Engineer: A phenylalanine on a strand of the target, an IPT/TIG domain-containing protein from Streptomycetaceae, meets a cluster of aromatic rings on our starting nanobody.

The target is: MSLHIDSIEPPQGEEGQQWVTLRGELDQVTTVCWGDAELSAKDWYEETYPDGHTELDVTVPAGRGTVHVVAFGGGEKSNDVEFTYV

The starting nanobody is: QWQLVESGGGLVQAGGSLRLSCTASGRGADLGHMGWYRQTAGNEREWVAFIFKSGTTFYADSVKGRFTISRDNAKNTVYLQMNSLKPEDTAVYYCARYDLSADDSDDYIYWGQGTPVTVSS

Here is the predicted structure of the unmutated complex.
Amino acid sequence: MSLHIDSIEPPQGEEGQQWVTLRGELDQVTTVCWGDAELSAKDWYEETYPDGHTELDVTVPAGRGTVHVVAFGGGEKSNDVEFTYV
Amino acid sequence: QWQLVESGGGLVQAGGSLRLSCTASGRGADLGHMGWYRQTAGNEREWVAFIFKSGTTFYADSVKGRFTISRDNAKNTVYLQMNSLKPEDTAVYYCARYDLSADDSDDYIYWGQGTPVTVSS
């Protein structure tokens, strides 16, 4: 079992935007590193679909520029994806 | 310009302990989220441990229960306490700072020079 972020959609947006969706192999995620922010399950809504993928609908934290988003859980660290503040 | 300086590596018998240190120094040398990675010859760097600015920690399964990452923000230093060392822990250990505000994706992780650790059987 391996954490993986397949996509972040939309890949750009504003602080406080609801929602930006992380999609992938994310059912074990407990914490998301979003630039300088540390996000937990209270910061997203989670749904696992019949095809086996999980979506995390994240409220965009404070930040600026382009940041990297990385997920943690289950003794694993995911790949990173980028998000750009507008 | 700031830099990461690692120390504490060396030769140790299996079952022993080492403590690695990584200090950020120079102009603007704040720690961010920090990590430790390790690398053996011919292989990709392997993630070992991660610590958020808040102090929240995560570990790879291969080191969980044996290694502890910690930070001292006043000293701009992150530590890796390595206990119950095994020969398979032999590697060059790299401190990593996540610069998650960078505008260039190629520069989002800043690496130290590495400190070699050898665990003999």
């Amino acid at each position: 079992m391996s954490l993986h972020i397949d996509s972040i959609e939309p890949p750009q947006g504003e602080e406080g935007q609801q929602w930006v969706t992380l999609r992938g192999e994310l059912d074990q995620v407990t914490t998301v590193c979003w630039g300088d922010a540390e996000l937990s399950a209270k910061d997203w809504y989670e749904e696992t679909y019949p095809d086996g993928h999980t979506e995390l609908d994240v409220t965009v934290p404070a930040g600026r520029g382009t940041v990297h988003v990385v997920a943690f859980g289950g003794g694993e660290k995911s790949n990173d994806v980028e998000f750009t503040y507008v | 310009q700031w830099q990461l300086v690692e120390s504490g590596g060396g030769l140790v018998q299996a079952g022993g302990s080492l403590r690695l240190s990584c200090t950020a120094s120079g102009r603007g040398a704040d720690l961010g989220h920090m990590g430790w990675y390790r690398q053996t010859a011919g292989n990709e760097r392997e993630w070992v441990a991660f610590i958020f600015k808040s102090g929240t920690t995560f570990y790879a399964d291969s080191v969980k229960g044996r290694f502890t990452i910690s930070r001292d923000n006043a000293k701009n230093t992150v530590y890796l306490q390595m206990n119950s060392l095994k020969p398979e822990d032999t590697a060059v250990y790299y401190c990593a700072r996540y610069d998650l505000s960078a505008d260039d994706s190629d520069d989002y992780i800043y690496w130290g020079q590495g400190t070699p650790v050898t665990v003999s059987s």

Analyst: That is target Phe72, against binder Trp47, Phe50, Phe52 and Phe58, numbered sequentially along each chain and not by an antibody scheme. All structures and outcomes here are computed, not measured.

Engineer: The first trial combines F58Y, L100D and Y108G. In CDR2, Phe58 rests on target Thr31 and Phe72. In CDR3, Leu100 grazes target Gly35 and Asp36, and Tyr108 lies against target His68 and Asp80. Could these give a tighter hold?

Analyst: No, the predicted hold stays similar, so they are dropped. Tyr58 adds hydrogen bonds to target Thr30 and Thr31, Asp100 makes only glancing contact, and Gly108 makes no lasting contact. Gains and losses may cancel.

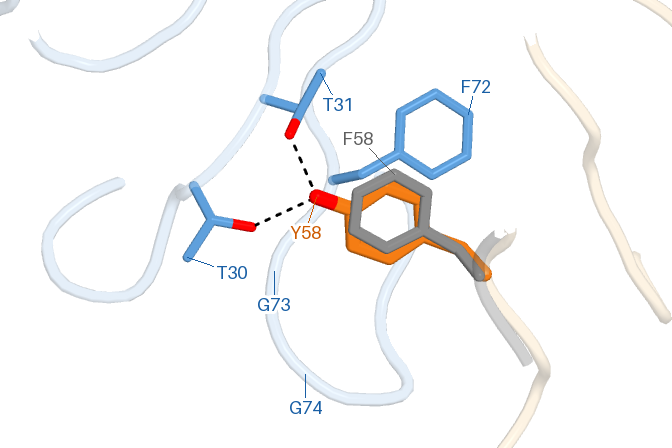
F58Y is shown with the old side chain gray, the new one orange, and target residues including Thr30, Thr31 and Phe72 blue. Here and below, any dashes link polar atoms that lie close in one sampled model; only those that persist from model to model count as bonds in the text.

Engineer: Ile109 in CDR3 has no stable contact with the target. Following I109L, how does the binder compare?

Analyst: It is predicted to bind comparably, and Ile109 stays. Leucine doesn't engage the target either, which probably explains it.

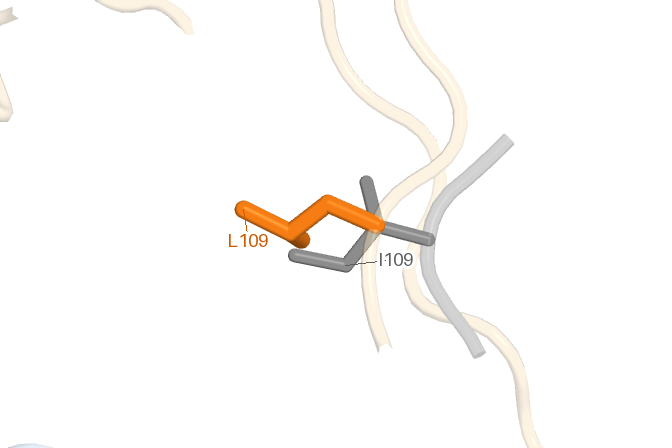
I109L is shown, with no target residue near enough to draw.

Engineer: Ser54 in CDR2 hydrogen-bonds to target Glu38. Tell me if S54R compromises binding.

Analyst: Yes, predicted binding is compromised. Arg54 forms a salt bridge with Glu38, but binder His33 loses its packing against target Cys33, and binder Phe52 leaves target Phe72. Accommodating the long side chain may disturb its neighbors.

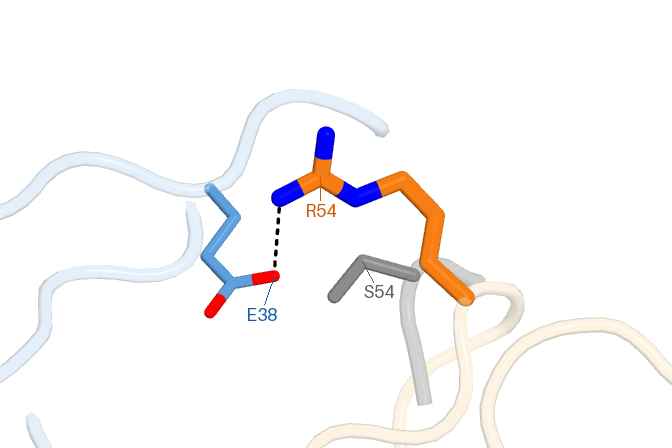
S54R is shown beside target Glu38.

Engineer: His33 in CDR1 touches target Cys33 and hydrogen-bonds to the backbone of Gly35 and Asp36. Tyr98 in CDR3 brushes target Lys77. Does the variant with H33Y and Y98D lose affinity?

Analyst: Yes, computed affinity is lost. Tyr33 gives up the bond to target Asp36, and Asp98 finds no steady partner. This trial alone cannot divide the blame.

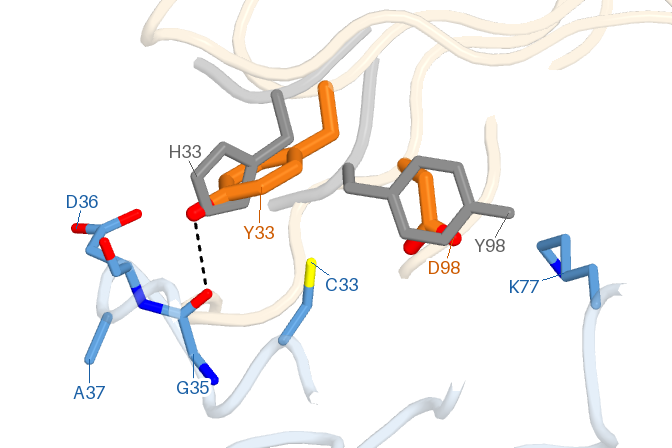
H33Y and Y98D are shown with target Cys33, Gly35, Asp36 and Lys77.

Engineer: Tyr59 in CDR2 only skims target Gly75, as Ala102 in CDR3 does target Thr66. Would Y59H with A102N help or hurt?

Analyst: Neither, really, in the prediction, and neither is kept. The new residues make the same faint contacts, suggesting that both positions are peripheral.

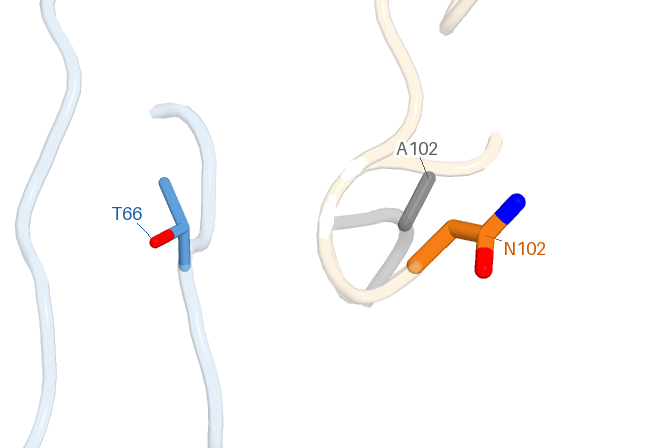
A102N is shown near target Thr66.

Engineer: Could Y59R, at that same light contact with target Gly75, tighten the hold?

Analyst: No, the modelled hold stays similar, so Tyr59 remains. Arginine also just grazes Gly75, and its charge apparently finds nothing to pair with.

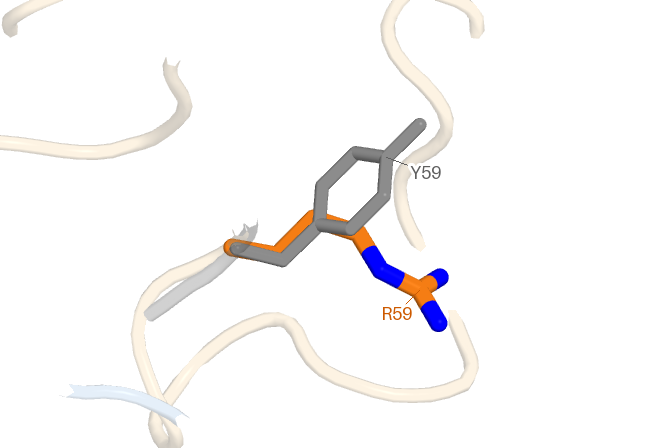
Y59R is shown, with no target residue within drawing range.

Engineer: Phe50 in CDR2 sits against target Phe72, while binder Ser54 bonds to target Glu38 and binder Tyr98 brushes target Lys77. Following F50Y, S54R and Y98W, how does binding compare?

Analyst: It is predicted to be far worse. The binder can't be placed reliably, so there are no contacts to interpret. S54R alone costs less, which suggests that the other substitutions add to the damage.

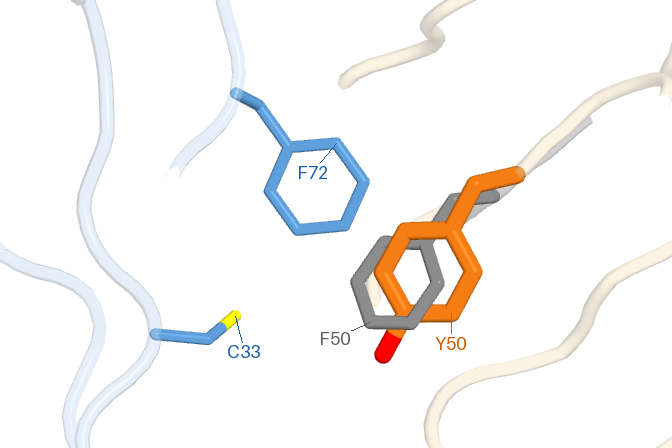
F50Y is shown with target Cys33 and Phe72.

Engineer: F50L with S54R alters those same contacts with target Phe72 and Glu38. Tell me if the pair compromises binding.

Analyst: Yes, severely in the prediction, again leaving no trustworthy arrangement. The comparison with S54R alone suggests that leucine can't replace the flat ring of Phe50, at least alongside that arginine.

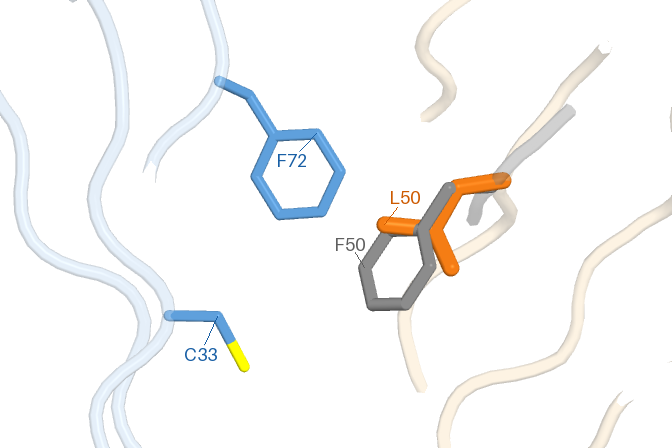
F50L is shown with target Cys33 and Phe72.

Engineer: Phe52 in CDR2 spans target Thr31, Cys33, Glu38 and Phe72. Does the F52W variant lose affinity?

Analyst: Yes, it is expected to. Tryptophan retains Cys33 and Glu38 but loses Thr31 and Phe72, so the larger ring probably fits this space poorly.

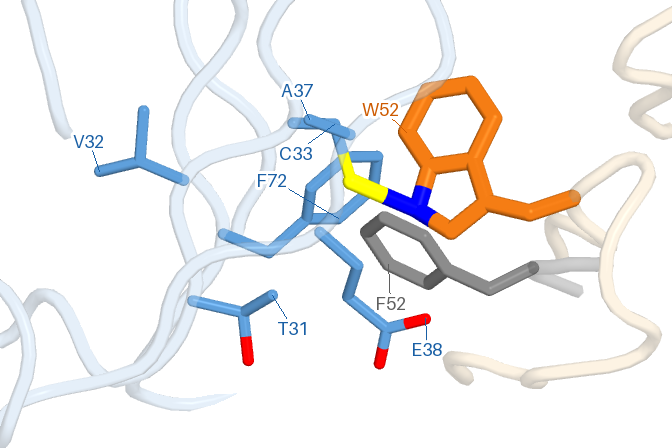
F52W is shown with target Thr31, Cys33, Glu38 and Phe72.

Engineer: Thr56 in CDR2 touches target Glu38 and hydrogen-bonds to it. Would T56R help or hurt?

Analyst: Hurt, by the prediction. Arg56 gains a salt bridge with Glu38 and a hydrogen bond to target Thr31, but binder His33 loses its bond to target Gly35. As at position 54, a short hydroxyl side chain seems to suit Glu38 better than a long cation.

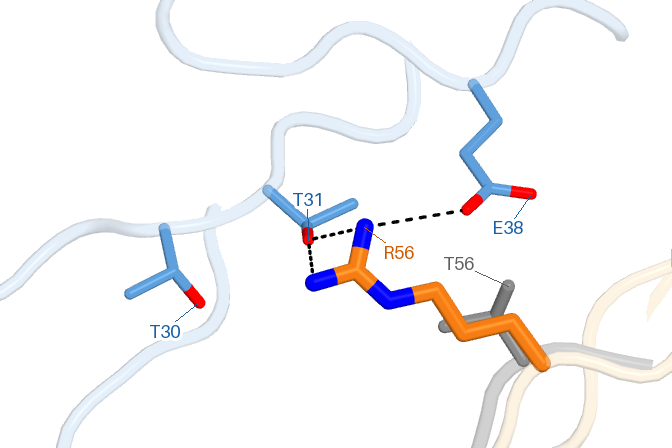
T56R is shown with target Thr30, Thr31 and Glu38.

Engineer: So we still have the starting design, with Phe52 across target Thr31, Cys33, Glu38 and Phe72, and binder Tyr98 grazing target Lys77. Could F52L with Y98D give a tighter hold?

Analyst: Yes, a tighter predicted hold, making this the best design so far. Leu52 keeps target Cys33 and Glu38. Asp98 forms a salt bridge with target Lys77, which also gains a hydrogen bond from framework Tyr37 and packing from binder Phe50. Binder Leu100 bonds to target His68, backbone to backbone. The network around Lys77 plausibly helps, but neither substitution is isolated, and Y98D makes no such bridge alongside H33Y.

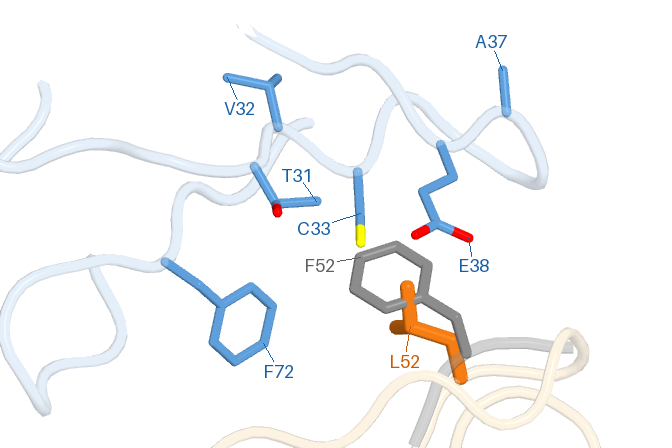
F52L is shown with target Thr31, Cys33, Glu38 and Phe72.

Engineer: In that design, binder His33 bonds to the backbone of target Gly35, Leu52 touches target Cys33 and Glu38, and binder Ala102 skims target Thr66. Following H33F, L52A and A102S, how does it compare?

Analyst: It is predicted to bind worse. Phe33 trades the hydrogen bond for packing against Cys33, Ala52 hardly reaches Glu38, and Ser102 stays marginal. Binder Tyr37 and Tyr108 lose hydrogen bonds to target Lys77 and Asp80. Alanine may be too small, though its effect can't be separated.

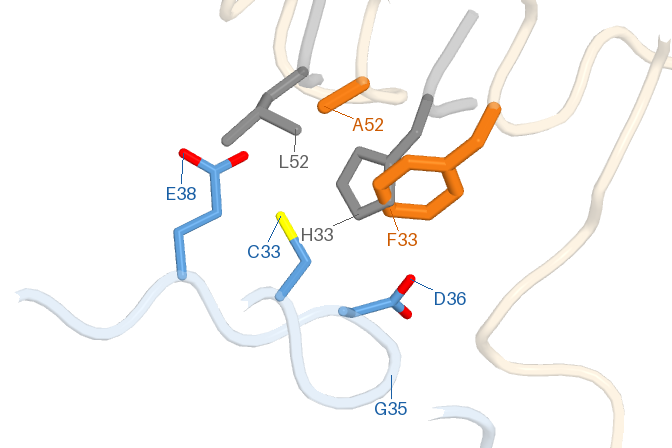
H33F and L52A are shown with target Cys33, Gly35, Asp36 and Glu38.

Engineer: Binder Phe50 now lies against target Phe72 and Lys77. Binder Tyr108 rests on target His68 and Asp80, hydrogen-bonding to the latter. Tell me if F50R with Y108R compromises binding.

Analyst: Yes, predicted binding falls sharply, and no dependable complex emerges. A positive charge in the aromatic cluster, next to target Lys77, is a plausible cause, but two rings disappear at once.

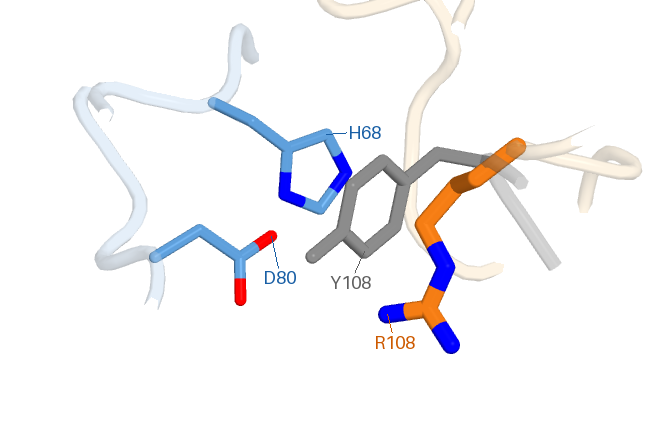
Y108R is shown with target His68 and Asp80.

Engineer: H33Y alone replaces the histidine bonded to target Gly35. Does that variant lose affinity?

Analyst: Yes, modelled affinity is lost. Tyr33 bonds to the backbone of both target Gly35 and Asp36, yet binder Tyr37 loses its bond to target Lys77. The local contacts don't explain the decline, though the longer side chain may shift the binder.

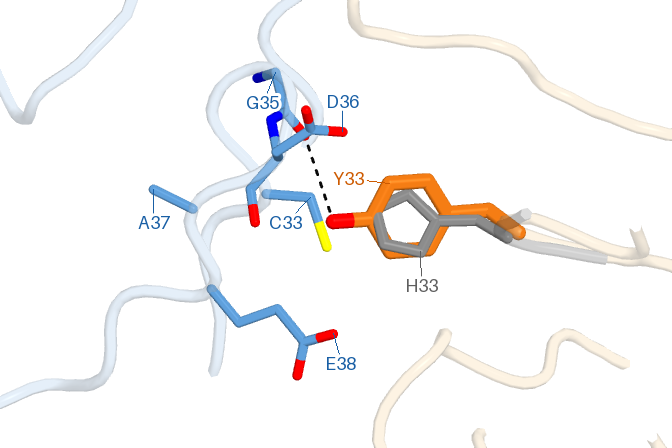
H33Y is shown with target Cys33, Gly35 and Asp36.

Engineer: Binder Phe58 rests on target Thr31 and Phe72. Would F58H help or hurt?

Analyst: Neither, as computed, so it is set aside. Histidine keeps a ring against Phe72 and hydrogen-bonds to Thr31 in place of packing there, apparently an even trade.

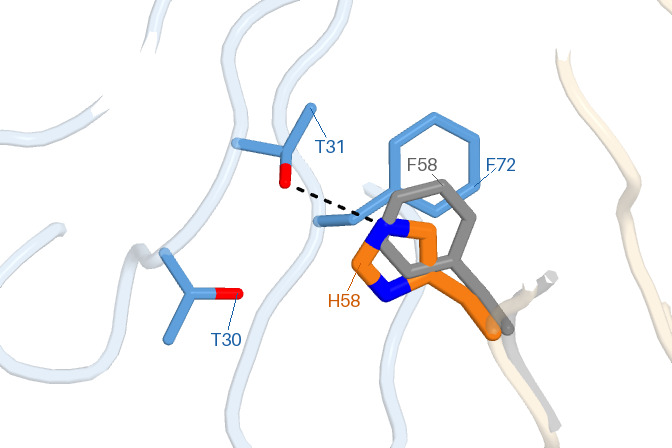
F58H is shown with target Thr30, Thr31 and Phe72.

Engineer: Binder Leu52 leans on target Cys33 and Glu38. Could L52T tighten the hold?

Analyst: Yes, the predicted hold is tighter, and L52T joins F52L's partner Y98D in the best design so far. Threonine gives up Cys33 but hydrogen-bonds to Glu38 while still touching it. A hydroxyl probably suits that carboxylate better than a pure hydrocarbon does.

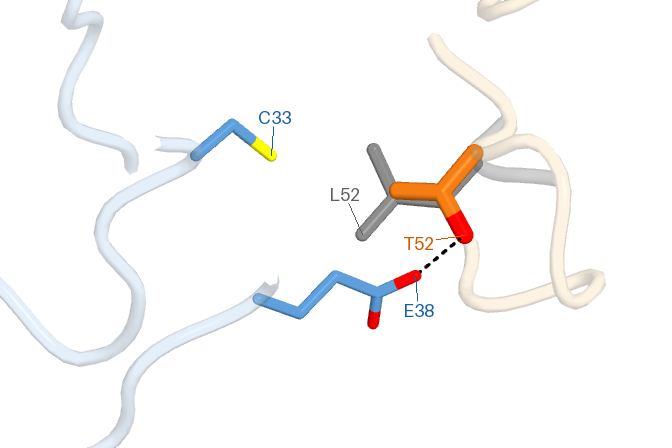
L52T is shown with target Cys33 and Glu38.

Engineer: Binder Leu100 now nestles against target Cys33, Gly35, His68 and Val70, with its backbone bond to His68. Binder Ser101 bonds to target Asp36, and Tyr108 still holds target His68 and Asp80. Following L100N, S101H and Y108K, how does binding compare?

Analyst: It is predicted to be far worse. His101 keeps the Asp36 bond, but Asn100 retains only Gly35, and Lys108 has no stable partner. Binder Asp98 and Ser105 also lose their links to target Lys77 and Glu82. CDR3 seems to lose much of its grip. The first trial tolerates changes at 100 and 108, perhaps because Leu100 is scarcely engaged in the starting design.

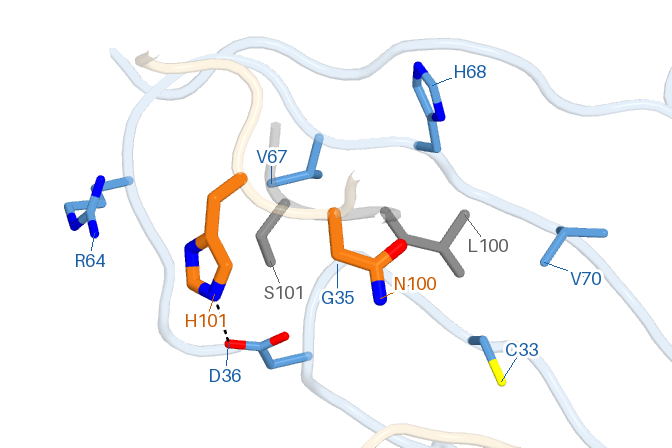
L100N and S101H are shown with target Cys33, Gly35, Asp36, His68 and Val70.

Engineer: Take those same Leu100 and Tyr108 contacts, plus binder Phe58 on target Thr31 and Phe72. Does the variant with F58L, L100I and Y108R lose affinity?

Analyst: Yes, computed affinity drops. Leu58 keeps both partners, and Arg108 hydrogen-bonds to target His68 and forms a salt bridge with Asp80. However, Ile100 loses target Cys33 and Val70, and binder Ser105 leaves target Glu82. Poorer packing may outweigh the new charge pair.

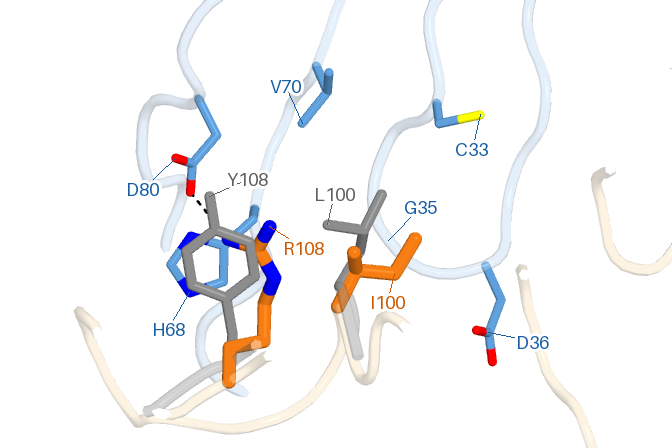
L100I and Y108R are shown with target Cys33, His68, Val70 and Asp80.

Engineer: Binder His33 bonds to target Gly35, Phe58 rests on target Thr31 and Phe72, and binder Leu100 covers target Cys33, Gly35, His68 and Val70. Does combining H33F, F58H and L100F cost affinity?

Analyst: No, it gains predicted affinity, and all three are kept. Phe33 lies against target Cys33, Asp36 and Glu38. His58 adds a hydrogen bond to target Thr31, and Phe100 preserves leucine's contacts, including the backbone bond. Binder Phe50 exchanges target Lys77 for Cys33, while Tyr108 loses its bond to target Asp80. Aromatic packing around Cys33 may explain the gain. F58H alone is neutral in an earlier design, but no single substitution can take the credit.

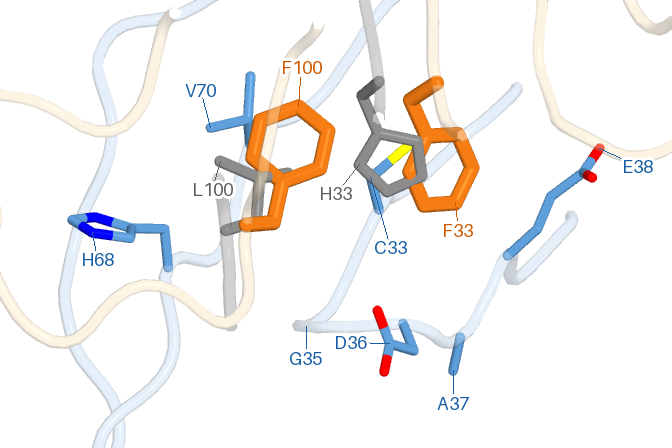
L100F and H33F are shown with target Cys33, Gly35, Asp36, Glu38, His68 and Val70.

Engineer: Which design is best overall?

Analyst: That one, with a confidently modelled interface and far better predicted binding than the start. It carries H33F, F52T, F58H, Y98D and L100F: QWQLVESGGGLVQAGGSLRLSCTASGRGADLGFMGWYRQTAGNEREWVAFITKSGTTHYADSVKGRFTISRDNAKNTVYLQMNSLKPEDTAVYYCARDDFSADDSDDYIYWGQGTPVTVSS

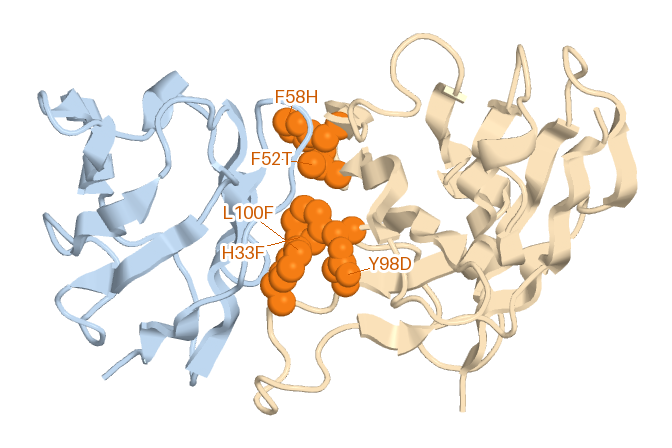
The final complex is shown with the target pale blue, the binder pale orange, and side chains that differ from the start as orange spheres.

Engineer: What does this target want from a binder?

Analyst: The predictions favor rings at binder positions 47, 50 and 58 around target Phe72, and phenylalanines at 33 and 100 around target Cys33, with Phe100 also reaching target His68 and Val70. They favor short hydroxyl side chains at 52, 54 and 56 for target Glu38, and binder Asp98 with Tyr37 for target Lys77. Binder Lys53 and Ser101 meet target Asp36, and Tyr108 covers target His68 and Asp80. Binder positions 59, 102 and 109 seem to matter little.

They disfavor arginine at 54 or 56, tryptophan at 52 and tyrosine at 33. Every combination replacing Phe50 fares very badly, and those that thin out established packing at 100 also lose. In these models, a new salt bridge pays only when the surrounding fit survives.